# Designing a minibinder for a Streptomyces PRC-barrel protein

The target is a PRC-barrel domain-containing protein from Streptomyces.

Target sequence: MTDTKPSAAEPPAVGTAVVDTARGQVGEVRDVQYGHVYLRPFGGGREWPAEPGFVRTATPTEVLSAQVDR

Starting binder sequence: SRKRAMKLLDRVMKIAKGADKELVERLKDLSDLFKEGELSIKELLSALFSTFAKVYAKLNGIDVNDKKTRKKIKREFQKLQKELGVEYEIPANQ

Modelled complex:
């Protein structure tokens, strides 16, 4: 269990692994523009737009699980 | 309406084909997500505006983040909305 504060309003860097908490989905940041964070699932698939306020950095365990559980 | 939103997406995709292959793929992904019920109309139209802005900026060699550019891009997107009968209020600061 992490007791991490919500991230301050720093946008994620392209290439960062994050969680879209509104959808409960892990993805890699592909682009950030006009209030959208564009995410791509690990293992490939469709990019989707996420609201930056619902995005947080993924833990290493979350990334590993997403890669195995594609 | 969903059909009108899809027509607007198709128009943006047609324009994007002249600008950037990656943005065409983004539009295809948005289309698929919308058809599967994974995006609301509002979410789709918001993402379409964002994507159109990047397409327009690339075609014109301008900075998509410039304040004057955003205002011009908003007006151009609104022309497409009116032409296709799409009602959507573009956020002023997003």
């Amino acid at each position: 269990m992490t007791d991490t504060k919500p991230s301050a309003a720093e946008p994620p860097a392209v290439g960062t692994a994050v969680v879209d908490t509104a959808r409960g989905q892990v993805g890699e940041v592909r682009d950030v523009q006009y209030g959208h964070v564009y995410l791509r699932p690990f293992g490939g698939g469709r990019e989707w737009p996420a609201e930056p306020g619902f995005v947080r950095t993924a833990t290493p365990t979350e990334v590993l699980s997403a890669q195995v559980d594609r | 309406s969903r059909k009108r939103a899809m027509k607007l997406l198709d128009r943006v995709m047609k324009i994007a084909k002249g600008a950037d292959k990656e943005l065409v793929e983004r539009l295809k992904d948005l289309s698929d997500l919308f058809k599967e019920g994974e995006l609301s109309i509002k979410e789709l139209l918001s993402a379409l505006f964002s994507t159109f802005a990047k397409v327009y900026a690339k075609l014109n060699g301008i900075d998509v983040n410039d304040k004057k550019t955003r205002k011009k891009i908003k007006r151009e997107f609104q022309k497409l909305q009116k032409e296709l009968g799409v009602e959507y209020e573009i956020p002023a600061n997003q």

Every structure and binding outcome here comes from a prediction model, and none has been measured.

## The charged side chains

What happens when the starting binder receives R26->K/E36->R/K54->V/R70->Q? Predicted affinity falls sharply, and the complex cannot be modelled with confidence. In the parent, the best design so far, binder R26 on helix 2 forms salt bridges with target D31 and E47. Binder K54 also pairs with target D31, binder E36 with target R46, and binder R70 lies against target Y34. Lysine lacks arginine's broad guanidinium group, valine has no charge, and arginine at 36 would face a like charge, so the damage could have several sources.

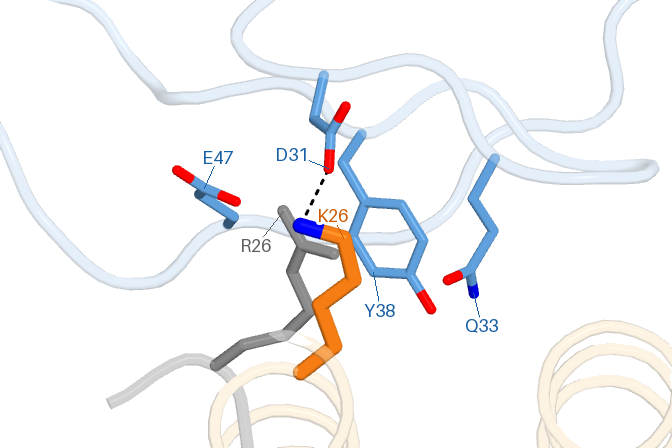
R26->K beside target D31, Q33, Y38 and E47, with the old side chain in gray, the new one in orange and target residues in blue. Here and below, any dashes link polar atoms that lie close in one sampled model; only those that persist from model to model count as bonds in the text.

How does D32->N/S50->N/K54->Y/R70->E fare? Predicted binding is much weaker, again without a reliable pose. The parent's S50, on helix 3, hydrogen bonds to target Y38 and the backbone of target Q33, in a space that may be too tight for asparagine. The other substitutions remove the acid beside target R46, give up the binder K54 salt bridge and reverse the charge next to target Y34.

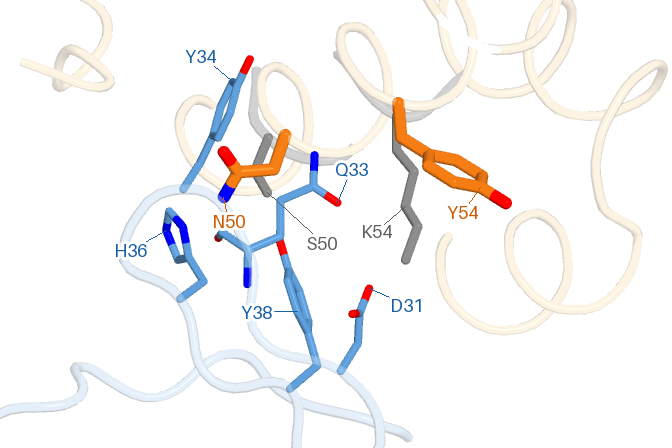
S50->N and K54->Y, overlaid on the parent's pose, with target D31, Q33, Y34, H36 and Y38.

What about V12->L/D29->N/R70->K? This design ranks worse, and its placement on the target is uncertain. Binder V12, on helix 1, has no steady target contact, but binder D29 lies against target R46 and hydrogen bonds to the backbone of target E47. A neutral amide may suit that spot less well than a carboxylate, though the lysine at 70 could also contribute.

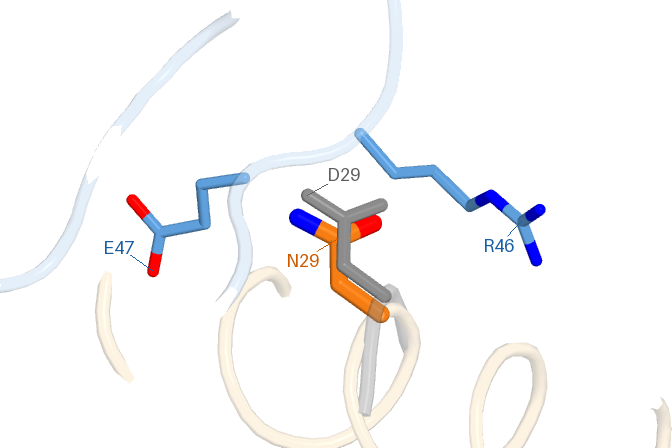
D29->N with target R46 and E47.

## Helix 2 and its surroundings

Where does L30->M/E36->D/E89->T take us? Predicted affinity rises, and this design becomes the parent. Binder L30 rested on target P49, whereas methionine only grazes target Y38. The shorter acid at 36 keeps its salt bridge to target R46, and binder position 89 stays clear of the target. Elsewhere, binder L33 gains contact with target R46, and binder E38 loses its salt bridge to target R23. A closer fit around target R46 may help, but no single substitution can be credited.

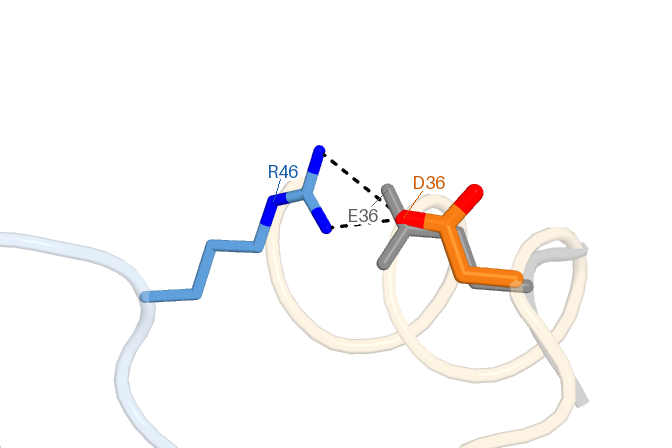
E36->D with target R46.

What does L8->F/S31->A/I41->E do to this parent? Predicted affinity decreases. None of these binder positions touches the target steadily, before or after. Even so, binder S50 trades its hydrogen bond to the target Q33 backbone for simple packing, and binder T51 gains a hydrogen bond to target Y38. Perhaps a bulkier residue in helix 1, or a charge replacing isoleucine in helix 3, disturbs how the helices sit together.

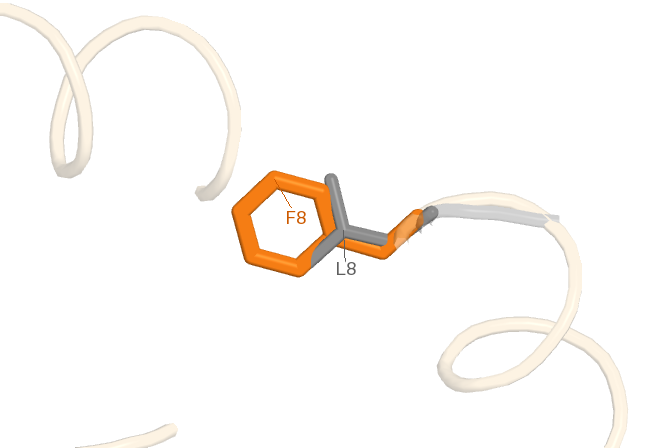
L8->F, with no target residue near enough to be drawn.

How does the binder respond to R26->M/L33->Q/S46->A/R70->L? It ranks far worse, with no dependable model of the complex. Methionine cannot pair with target D31 and E47 as binder R26 does. Glutamine puts a polar group where binder L33 nestles against target R46 and W48, and alanine lacks the hydroxyl through which binder S46 bonds to target H36. Any of these could matter, as could losing arginine beside target Y34.

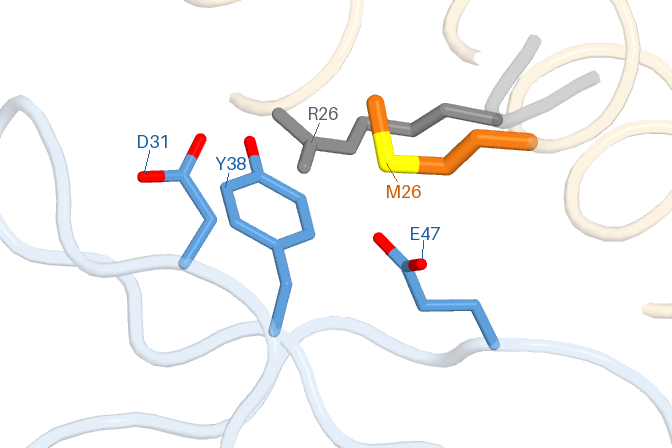
R26->M, overlaid on the parent's pose, with target D31, Y38 and E47.

And M30->F/L33->Q/Q94->V? The combination is predicted to be strongly deleterious, and no convincing pose emerges. Binder M30 only brushes target Y38, and a rigid phenyl ring may be hard to fit there. The binder's terminal Q94 is likewise a marginal contact, near target Y34 and H36. L33->Q recurs from the previous design, which suggests, without proving, that target W48 favors a hydrophobic neighbor.

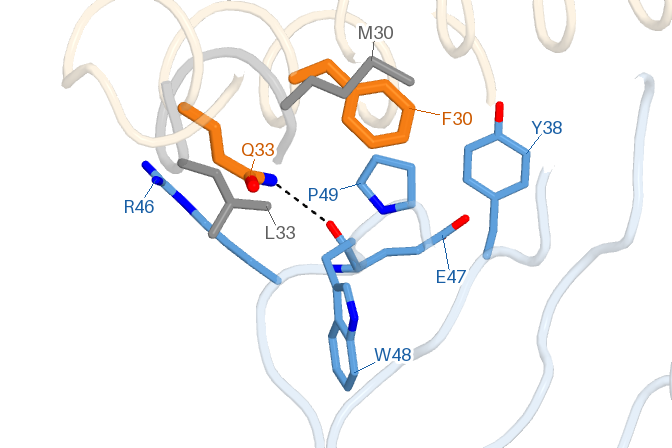
L33->Q and M30->F with target Y38, R46, E47, W48 and P49.

What follows from D29->N/D36->E/V64->I/R70->K? Predicted affinity drops steeply. Binder N29 stays against target R46 but loses its contact and backbone hydrogen bond with target E47. In the binder's loop, I64 still touches target Q33 and Y34, yet its backbone no longer bonds to Y34. Binder E36 and K70 keep their partners, and binder T51 gains a bond to target Y38. The lost hydrogen bonds are the likeliest explanation, since such bonds depend on precise distances and angles.

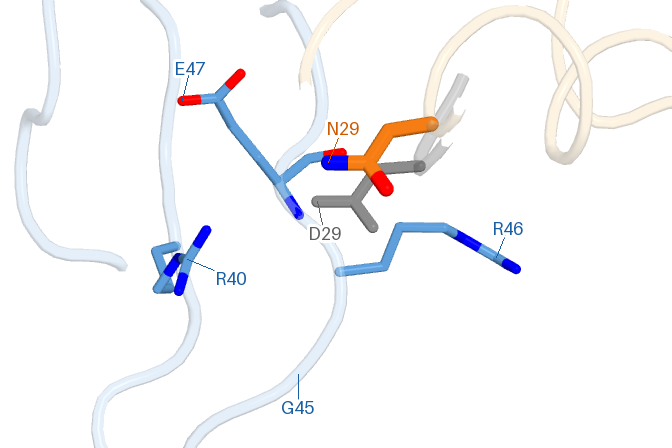
D29->N with target R40, G45, R46 and E47.

## Helix 3 and the neighboring loops

What is the effect of E43->D/K54->A/I73->M? Predicted binding is far weaker. Binder A54 still touches target Q33 but cannot form lysine's salt bridge with target D31. Binder E43 had lightly contacted target R23, while the shorter D43 sits near the like charge of target E51. Binder position 73 loses its faint contact with target Y34, and the backbone of binder A47 lets go of target Y38, although binder M30 reaches target P49. Losing an attraction while adding a repulsion plausibly explains the fall.

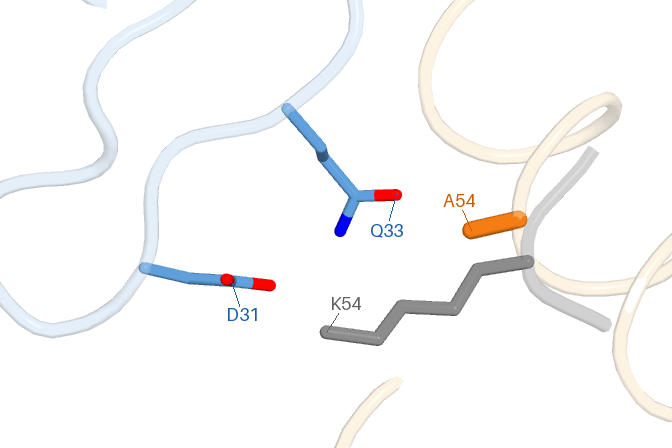
K54->A with target D31 and Q33.

How does D29->N/F49->H/D66->A/I73->V compare with the parent? It ranks worse. Once more, binder N29 loses the hydrogen bond to the target E47 backbone. Binder H49 lies against target Y34 as phenylalanine did, and positions 66 and 73 change little in their contacts. Binder V64 loses its packing against target Y34, while binder Q94 gains a bond to that residue's backbone. Every design carrying D29->N has ranked below its parent, pointing to aspartate as the better fit.

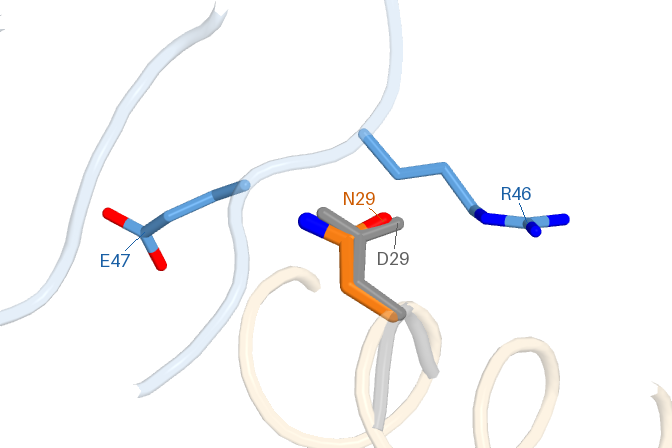
D29->N with target R46 and E47, the parent binder overlaid on the new pose.

What should we expect of L39->F/F49->S/S50->T/V64->H? Predicted affinity decreases greatly, and the binding mode is left unresolved. In the parent, binder L39 rests on target P49, and binder F49 and V64 both touch target Y34. Serine offers that tyrosine little surface, while the new rings at 39 and 64 need more room. Threonine keeps a hydroxyl at binder position 50, but its methyl group may crowd target Q33 or Y38.

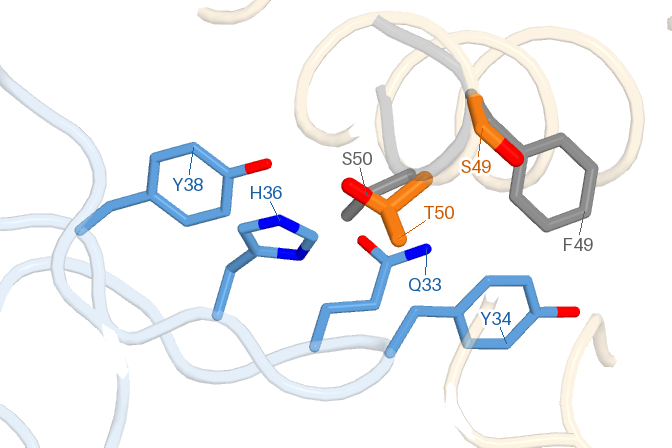
S50->T and F49->S, overlaid on the parent's pose, with target Q33, Y34, H36 and Y38.

## The faces opposite target D31 and R46

How is R26->Y/F49->M/Q94->V judged? It is predicted to be highly deleterious, with no trustworthy pose. Tyrosine at binder position 26 could still lie against target Y38, but it brings no positive charge to target D31 and E47. Methionine at 49 also takes a ring away from target Y34, and valine removes the amide side chain at the binder's end, so the effects cannot be separated.

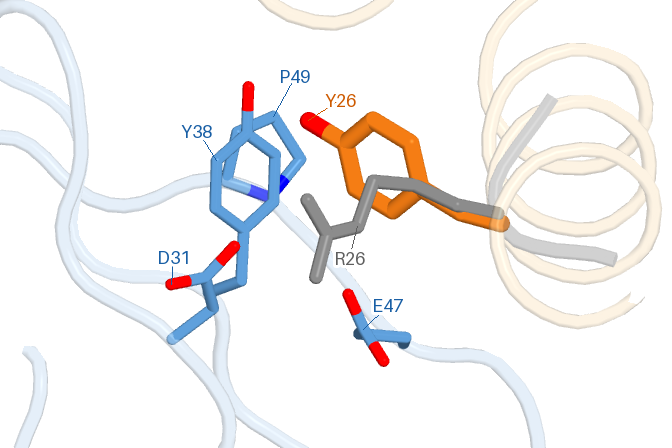
R26->Y, overlaid on the parent's pose, with target D31, Y38, E47 and P49.

What comes of R26->H/S50->F/K54->Y? This design ranks much worse and cannot be placed confidently. Histidine is short and mostly neutral, and tyrosine is uncharged, so target D31 is left without its partners at binder positions 26 and 54. Phenylalanine at 50 adds bulk and cannot make serine's side-chain hydrogen bonds. Arginine's combination of reach, charge and a flat surface may explain why none of its replacements at 26 has ranked well.

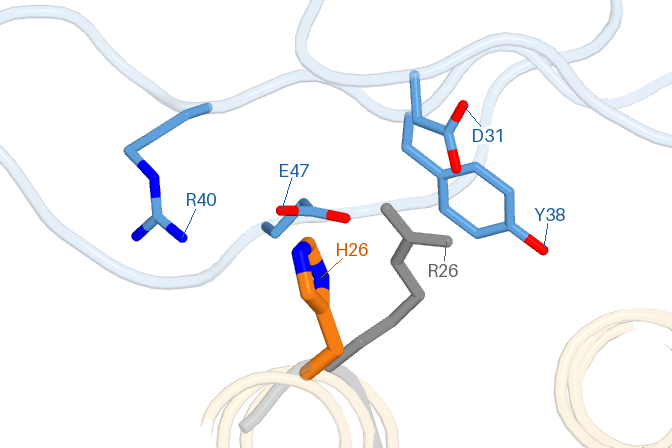
R26->H, overlaid on the parent's pose, with target D31, Y38, R40 and E47.

Where does D36->N/E38->V/E43->Q leave the binder? Predicted affinity falls a long way, and the pose becomes unreliable. Binder D36 had paired with target R46, the backbone of binder E38 had bonded to target R23, and binder E43 had just reached that same arginine. Valine could in principle keep a backbone bond, but all these substitutions remove negative charge, which probably makes this face a poorer match for the target's arginines.

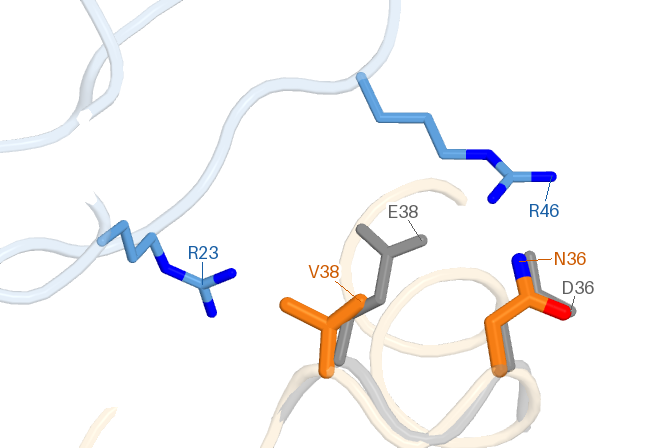
E38->V and D36->N, overlaid on the parent's pose, with target R23 and R46.

## The interface rim and helix 1

What does the model make of M13->I/D32->E/F49->H? Predicted binding is stronger, so these substitutions are carried forward. Binder E32 keeps its contact with target R46 and adds a hydrogen bond through its backbone. Binder H49 remains against target Y34, and I13 stays off the interface. Binder T51 now bonds to target Y38 and binder Q94 to the target Y34 backbone, while binder K54 stops touching target Q33. The added bonds may help, but those from T51 and Q94 also appeared in designs that ranked worse, as did H49, so the cause is uncertain.

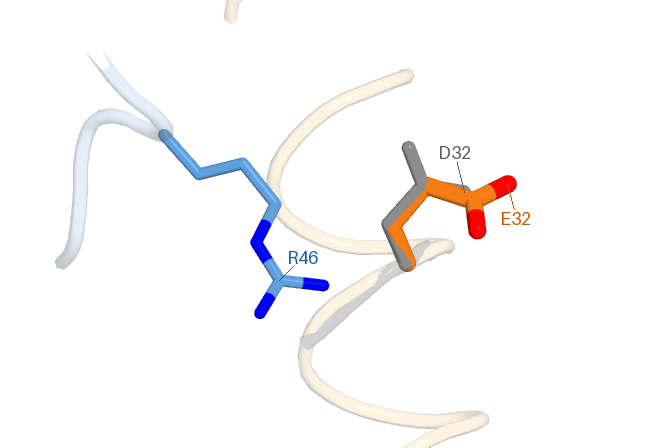
D32->E with target R46.

What about R2->E/L9->A/D10->K/D66->A? Predicted affinity increases, and the design replaces its parent. Binder positions 2, 9 and 10 lie in helix 1 and position 66 in a loop, all without steady target contact before or after. At the interface, binder M30 shifts from target Y38 to target P49. The contacts do not readily explain the gain, which may come indirectly through the binder's fold or charge distribution.

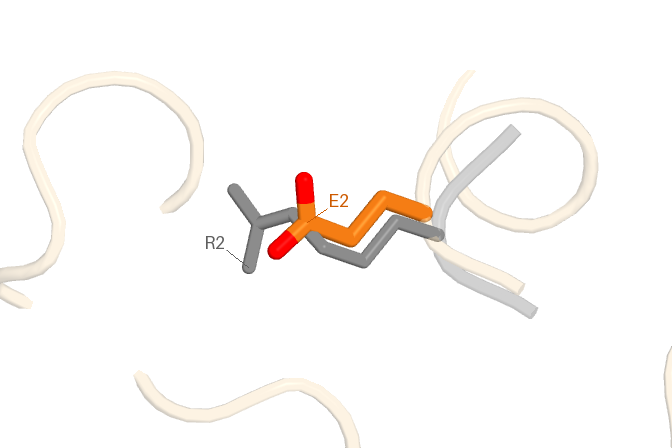
R2->E, with no target residue close enough to be shown.

## What the target wants from a binder

That last design is the best overall, ranking far better than the start, with a confidently predicted interface. It combines L30->M/E36->D/E89->T, M13->I/D32->E/F49->H and R2->E/L9->A/D10->K/D66->A.

Final binder sequence: SEKRAMKLAKRVIKIAKGADKELVERLKDMSELFKDGELSIKELLSALHSTFAKVYAKLNGIDVNAKKTRKKIKREFQKLQKELGVEYTIPANQ

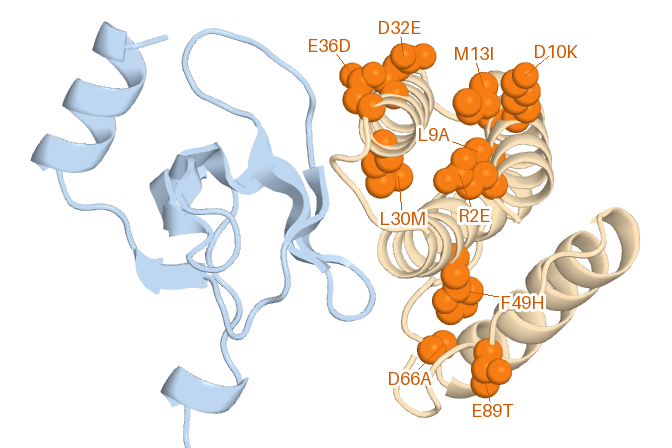
The final complex, with the target in pale blue, the binder in pale orange and side chains that differ from the start as orange spheres.

Because substitutions always came in groups, the lessons for single positions are inferences. Most consistently, the predictions favor matching the target's charges. Binder R26 serves target D31 and E47, and binder K54 serves target D31. Acids at binder positions 29, 32 and 36 surround target R46, with D29 also bonding to the target E47 backbone. In the final model, binder E43 pairs with target R23 and binder E22 with target R30.

The predictions also favor hydrophobic side chains of moderate size: binder L33 against target W48, and binder M30, L39 and A47 against target P49. Small hydroxyl-bearing residues at binder positions 46, 50 and 51 bond to target H36, Q33 and Y38. Target Y34 is best accompanied by a ring at binder position 49, either histidine or phenylalanine, along with binder A53, V64, R70 and Q94.

The predictions argue against replacing binder R26, K54 or R70, neutralizing the acids that face the target's arginines, making position 33 polar, or enlarging positions 50 and 64. Positions away from the interface deserve care too, since changes there move predicted affinity in both directions.